Designing a minibinder against a cyanobacterial phage tail assembly protein

The surface covered by the binder was a mostly helical patch on a phage tail assembly protein from Cyanobacteriota, where leucines lay among aspartates and glutamates. The binder was a helical miniprotein of 81 residues.

Target sequence: MDDSMGFAFVLPKGLVDEGGKVHREGVMRFATAKDEIIGDRHPNVFDYPDYRALVMLSRTIEQLGTLPSVTPEALENLFLVDLDYLLDLYNSINPAEAELVMLGE

Starting binder sequence: SAEVEAYIPELYEEKWREFVRRMQRAKARLAGLIGDEPDEEIIAAVELTDAELERVRARVDERISILGGVIRRRAARAAAQ

In silico complex, binder last:
Amino acid sequence: MDDSMGFAFVLPKGLVDEGGKVHREGVMRFATAKDEIIGDRHPNVFDYPDYRALVMLSRTIEQLGTLPSVTPEALENLFLVDLDYLLDLYNSINPAEAELVMLGE
Amino acid sequence: SAEVEAYIPELYEEKWREFVRRMQRAKARLAGLIGDEPDEEIIAAVELTDAELERVRARVDERISILGGVIRRRAARAAAQ
């Protein structure tokens, strides 16, 4: 497993866990081919194709505050502004298309 | 939640404007009209073709679908408890 450079980030609002603790600071890494495969195969993606985005975020976010693990279920609790921010960050780090989308990053 | 649902139409318009600008900037850079530094006057003047606007719409639809899907997932999970 590659222990490559991570990209530090701070969520606009923060993820509020079940205990009311707010998690704002994190690190995102590059997605790998293994991550893509796991994302494609996740049980929830069959009926909810858009859930793939949460799976990919959960795989690539190495750390978010003091959460013991970053799971797709935990990310379902994000404020929409935070989810939107993370989707932008993910796409800037892992561009799917050539120049027209990613140059704006 | 109901608060989240109330934001979706406003968010769509916001994402549309944002993604249009991103496409304009990318096109301006490819055409050599700007470098690394943005120039908002030049970016805003870039015209997008119908095909480019359709791609922007598809990307906005995708983003809004993802955000909406999270809302639906939360509701389904809550109902199961």

Every structure here was computed, and every binding outcome was inferred from those structures rather than measured.

At the start, the binder's third helix laid Ile66, Leu67, Val70 and Ile71 against a patch that included target Ala53, Leu54, Leu80, Leu83 and Leu87. Around it, binder Lys15, Arg22, Arg63, Arg73 and Arg77 formed salt bridges with the target's acids. Each candidate was made from the best design so far, the current lead, and compared with it. All mutations were in the binder.

The first candidate, combining E18F, I66V and R74L, was predicted to weaken binding greatly. Binder Glu18 had sat near the like charge of target Asp88, Ile66 had rested against target Asp50, Ala53 and Leu87, and Arg74 had hydrogen-bonded to the target backbone at Glu76 and Leu78. The variant could not be placed reliably, so its contacts were unknown, and no single mutation could be blamed.

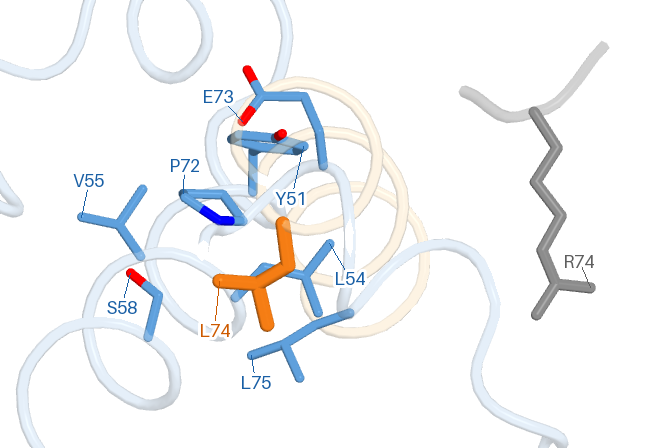
R74L with the variant laid onto the earlier pose, showing the old side chain in gray, the new in orange, and target residues including Tyr51, Leu54 and Leu75 in blue. These views use one predicted model apiece and draw its polar contacts as dashes; the description keeps to bonds found in a majority of the models.

The predicted effect of R74M alone was weaker binding. Methionine lay against target Glu76, but its side chain could not donate the hydrogen bonds that arginine had made to the backbone of Glu76 and Leu78. Nonpolar contact was apparently a poor substitute, and the starting design remained the lead.

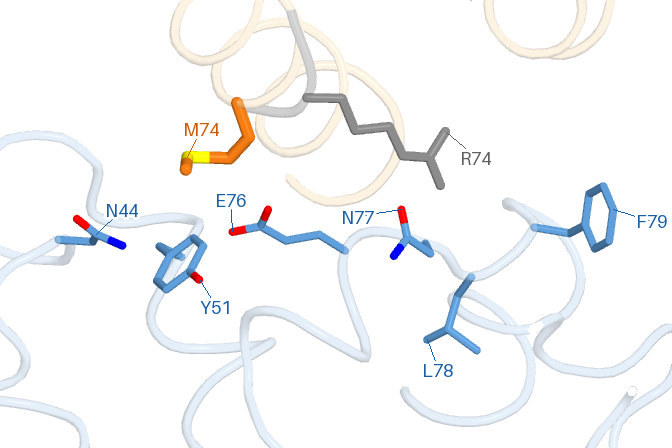
R74M beside target Glu76, Asn77, Leu78 and Phe79.

With L30R and P38D in place, the binder was predicted to outperform the current lead. Binder Leu30 had only grazed target Leu100 and Leu103, and Arg30 was similarly loose beside target Met102, Gly104 and Glu105. Position 38, in a binder loop, made no lasting contact in either form. Such faint contacts did not explain the gain. Both mutations were carried forward.

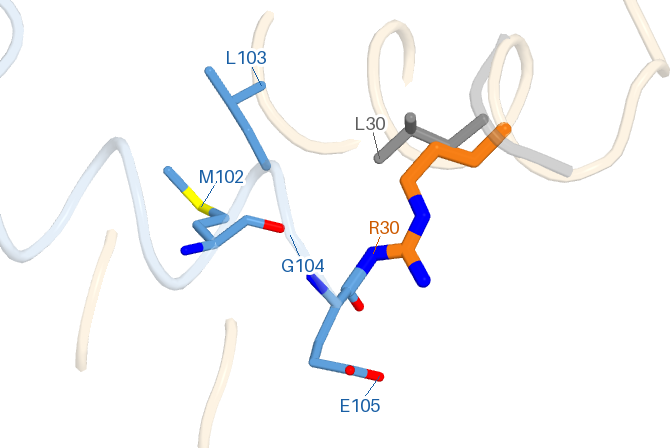
L30R near target Met102, Leu103, Gly104 and Glu105, with the old binder laid onto the new pose.

Together, K15G and S65E weakened predicted binding severely. Binder Lys15 had formed a salt bridge with target Asp84, and Ser65 had brushed target Asp50. No dependable arrangement emerged for the new complex. Glycine removed a positive charge and may have loosened the first helix, while glutamate may have been repelled by target Asp50, but these possibilities were not separated.

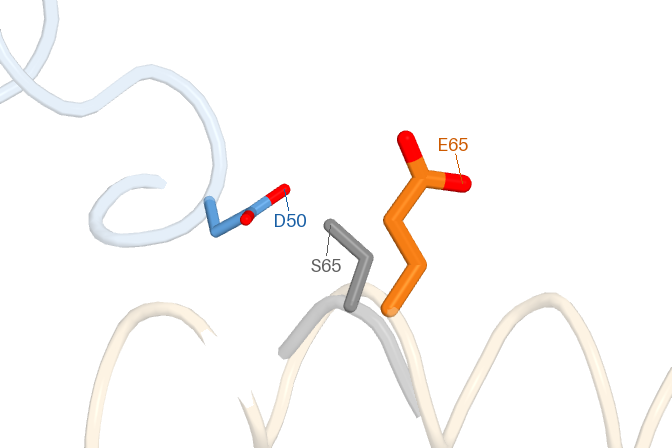
S65E and target Asp50.

The expected result of L67Y was weaker binding. Binder Leu67 had nestled against target Leu83 and Asp84. Tyrosine instead touched Leu80 and Asp84, hydrogen-bonding to the latter. Binder Arg73 gained contacts with target Asn44 and Tyr48, but binder Val70, Ile71 and Arg59 lost theirs with target Leu83, Leu80 and Glu99, respectively. The larger ring probably disturbed the packing of its neighbors.

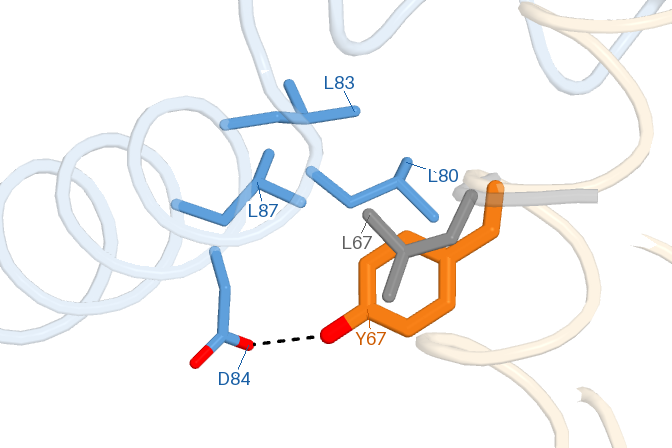
L67Y among target Leu80, Leu83, Asp84 and Leu87.

With R30A in place, the binder roughly matched the current lead in the predictions. Arginine's glancing contacts with target Met102, Gly104 and Glu105 disappeared at little apparent cost, which suggested that the earlier gain had not depended on the arginine side chain itself. The lead kept Arg30.

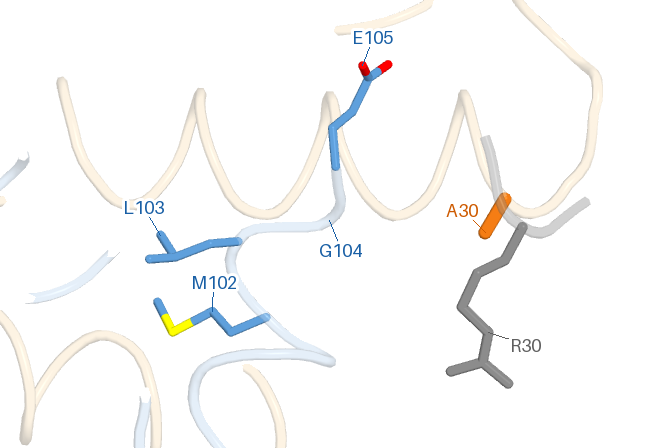
R30A near target Met102, Leu103, Gly104 and Glu105.

R74H was computed to weaken binding. Like methionine, histidine leaned on target Glu76 without reproducing the hydrogen bonds to the backbone of Glu76 and Leu78, and binder Arg59 also parted from target Glu99. Histidine can donate a hydrogen bond, so this site probably also required arginine's reach and geometry.

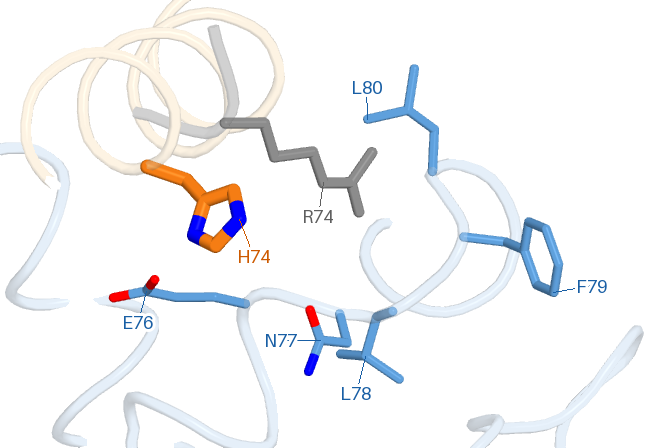
R74H beside the target stretch from Glu76 to Leu80.

The predicted effect of V70M was stronger binding. Valine had touched target Leu54 and Leu83. Methionine kept those contacts and extended to target Glu76 and Leu80. A longer, flexible, nonpolar side chain seemed to fill space that the short, branched valine had left open. This candidate became the current lead.

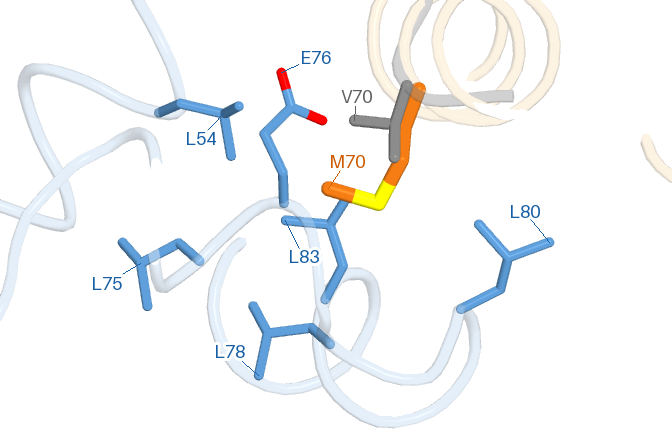
V70M among target Leu54, Glu76, Leu80 and Leu83.

With Y12R, D50P and I71V in place, the binder was predicted to fall far below the current lead. Binder positions 12 and 50 had no stable target contact before or after, and Val71 still touched target Leu80. Elsewhere, the target's own Asp50 lost its salt bridge with binder Arg73 and met binder Ser65 and Ile66 instead. This candidate alone could not show which mutation was responsible.

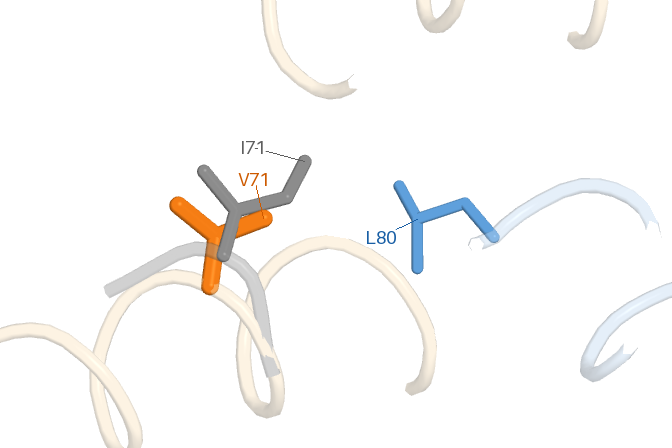
I71V next to target Leu80.

A45S with D50P left predicted binding about the same. Neither binder position engaged the target, before or after. Proline often disrupts a helix, but it appeared tolerable here, making D50P a less likely cause of the preceding loss. Neither mutation was kept.

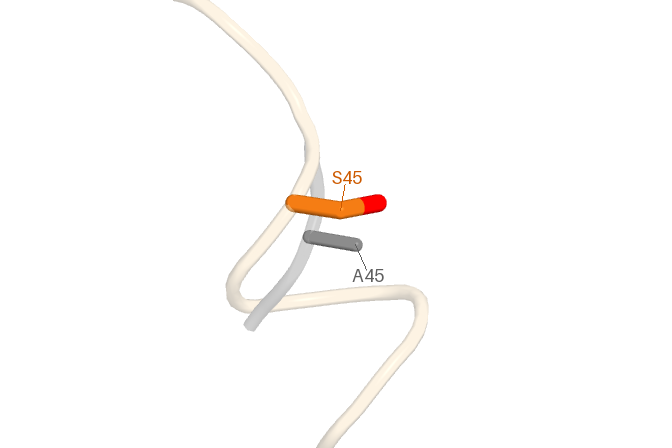
A45S, with no target residue close enough to be drawn.

The computed effect of I71V alone was much weaker binding, enough to account for the loss seen when it came with Y12R and D50P. Valine still met target Leu80, but binder Arg73 again lost its salt bridge to target Asp50, which again met binder Ser65 and Ile66. Binder Arg30 also lost a hydrogen bond to the backbone of target Glu105. Shortening the side chain by one carbon may have changed how the whole helix sat.

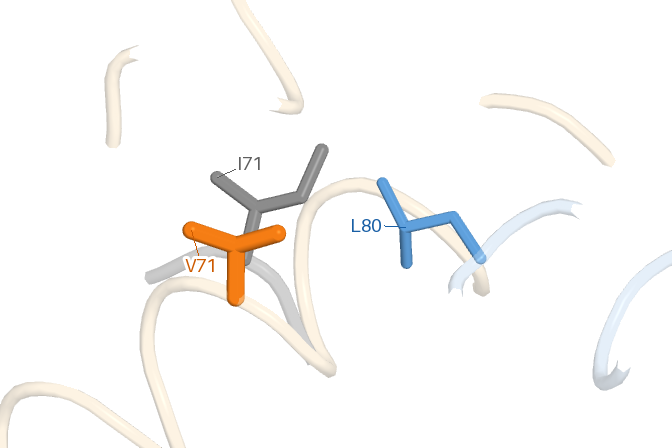
I71V and target Leu80.

With I66L in place, the binder was expected to underperform the current lead by a wide margin. Leucine preserved isoleucine's contacts with target Ala53 and Leu87 and added target Asp50, while the salt bridge from binder Arg73 to target Glu76 disappeared. The two side chains are isomers of similar hydrophobicity, so the position of the branch probably mattered.

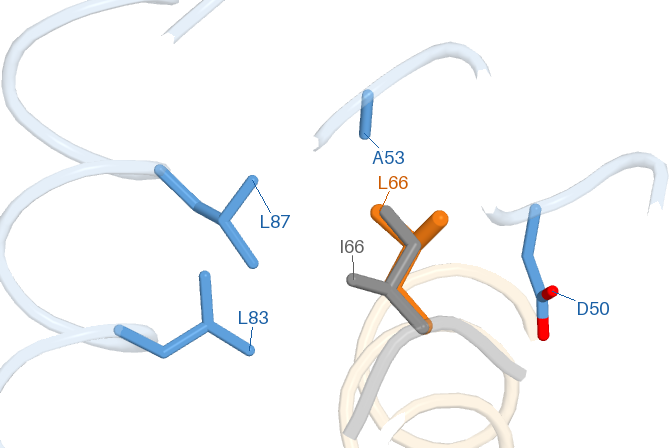
I66L among target Asp50, Ala53, Leu83 and Leu87.

L67Q sharply weakened modelled binding. Where leucine had pressed against target Leu83 and Asp84, glutamine only skimmed those residues and Leu80. Binder Met70 also lost contact with target Leu80, and binder Arg30 its bond to the backbone of target Glu105. Taken with the tyrosine result, this suggested that position 67 needed a nonpolar side chain of moderate size.

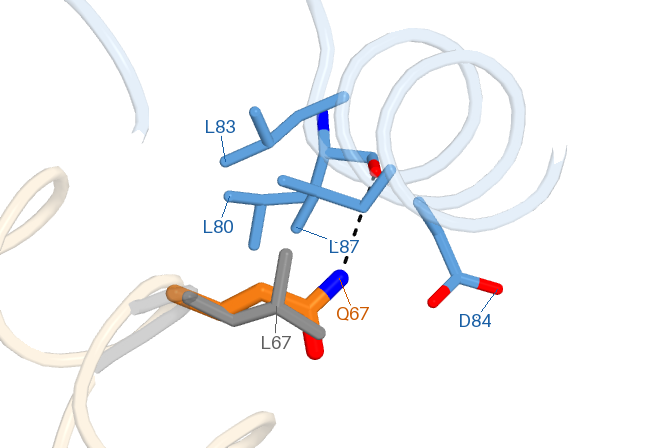
L67Q among target Leu80, Leu83, Asp84 and Leu87.

The predicted result of combining L67H, M70Q and I71M was weaker binding. Binder His67 traded target Leu83 for Leu80 and hydrogen-bonded to Asp84. Binder Gln70 gave up target Leu54 but bonded to the backbone of Leu75, Glu76 and Leu78, while binder Met71 stayed on target Leu80. Meanwhile, target Glu76 lost its salt bridge with binder Arg73 and its backbone bond with binder Arg74. Burying polar groups means stripping away their water, a cost the new hydrogen bonds may not have repaid.

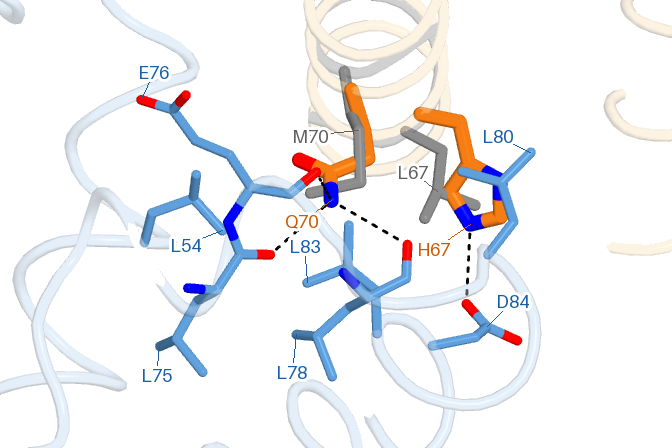
M70Q and L67H with target residues including Leu75, Glu76, Leu78, Leu80 and Asp84.

With R22D in place, the binder fell short of the current lead in predicted binding. Arginine had formed a salt bridge with target Asp88, whereas aspartate found no steady partner. The bridge between binder Arg73 and target Glu76 was lost too. Reversing the charge probably removed a useful attraction to this acidic surface.

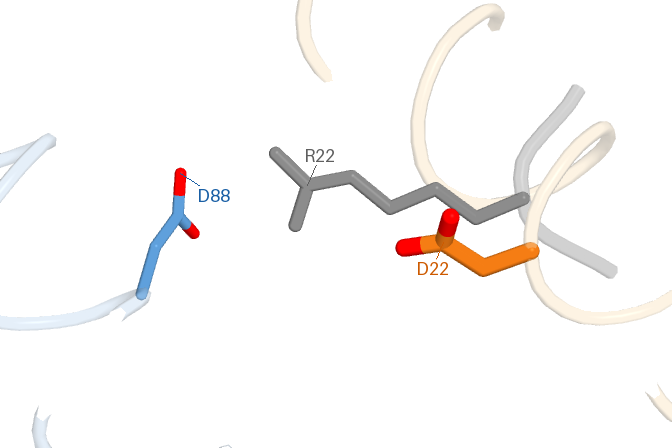
R22D and target Asp88.

P9A, E13R and A58P together were predicted to strengthen binding. None of these positions held a lasting target contact in either form. Elsewhere, binder Ala26 gained contact with target Leu103, and binder Arg30 lost its bond to the backbone of target Glu105. The contacts offered no clear explanation, although altered helix shape or a more positive charge facing an acidic target could have contributed. All three mutations were carried forward.

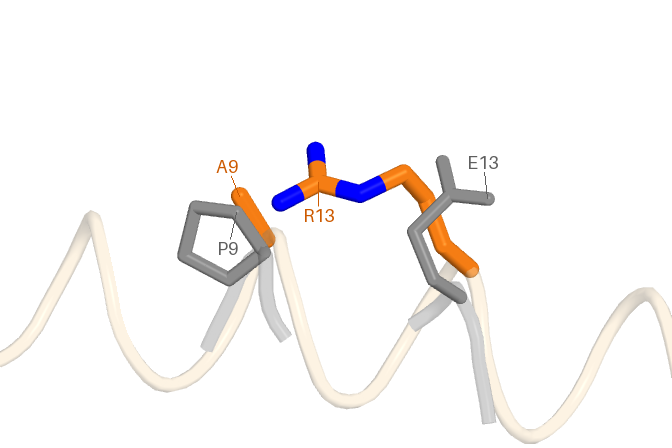
P9A and E13R, with no target residue near enough to be drawn.

The expected effect of R73F with R77K was weaker binding. Binder Arg73 had formed salt bridges with target Asp50 and Glu76, whereas phenylalanine lay against target Asn44, Tyr48, Tyr51 and Glu76. Binder Lys77 formed a salt bridge with Glu76, which Arg77 had only brushed, but binder Met70 lost contact with target Glu76 and Leu80. The new interactions apparently did not make up for those lost.

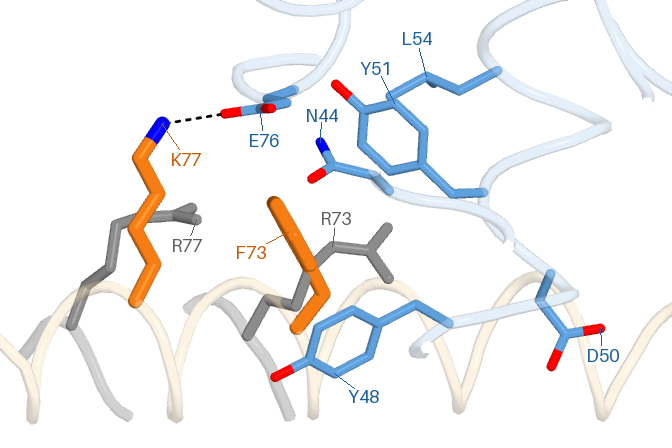
R73F and R77K with target Asn44, Tyr48, Asp50, Tyr51, Leu54 and Glu76.

With R63W, M70Q and I71D in place, the binder was predicted to trail far behind the current lead. Binder Trp63 touched target Leu87, Asp88 and Asn91 and hydrogen-bonded to Asp84, but arginine's salt bridges to Asp84 and Asp88 were gone. Binder Gln70 again exchanged target Leu54 for backbone hydrogen bonds, and binder Asp71 set a charge against target Leu80. Binder Arg73 and Arg74 also lost their polar links to target Glu76. Any of the mutations could have been costly.

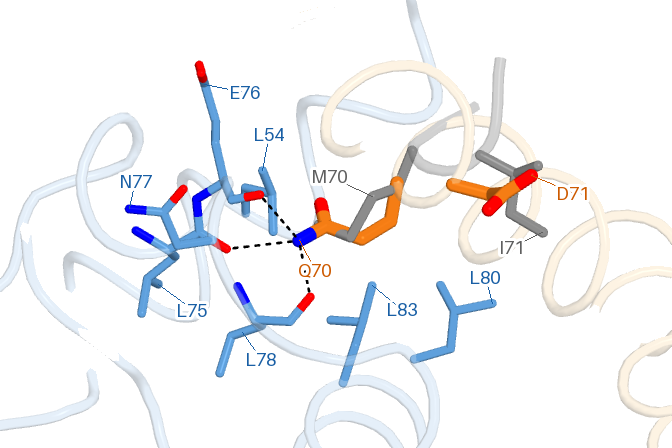
M70Q and I71D with target residues including Leu54, Glu76, Leu78, Leu80 and Leu83.

The best design overall carried P9A, E13R, L30R, P38D, A58P and V70M. It was predicted to bind far better than the starting design, and its interface was modelled with confidence.

Final binder sequence: SAEVEAYIAELYREKWREFVRRMQRAKARRAGLIGDEDDEEIIAAVELTDAELERVRPRVDERISILGGMIRRRAARAAAQ

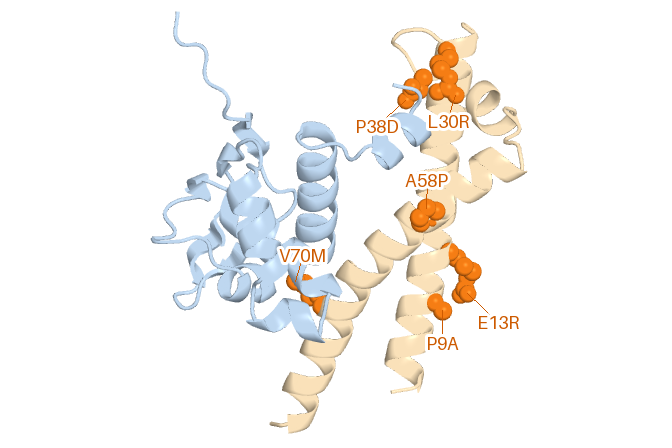
The whole final complex, with the target in pale blue, the binder in pale orange and the side chains that differ from the start as orange spheres.

For this target, the predictions favored a closely fitted nonpolar core on the binder's third helix: Ile66 against target Ala53 and Leu87, Leu67 against target Leu83, Met70 spanning target Leu54, Leu80 and Leu83, and Ile71 against target Leu80. Methionine at position 70 was the only gain traced to a single mutation. The other gains came from groups of mutations at or beyond the edge of the interface, and their causes remained uncertain.

Around that core, the predictions favored long, positively charged side chains. Single mutations supported binder Arg22, paired with target Asp88, and binder Arg74, bonded to the target backbone at Glu76 and Leu78. Binder Lys15, Arg63 and Arg73 also paired with target acids, but were changed only alongside other residues, so the case for each was less direct.

The changes to avoid, by these predictions, were reshaping the core even as subtly as I66L or I71V, putting bulky or polar groups at position 67, and giving up the surrounding salt bridges and backbone hydrogen bonds for extra packing. The modelled target preferred nonpolar side chains shaped to its leucines, bordered by positive ones long enough to reach its acids and exposed backbone.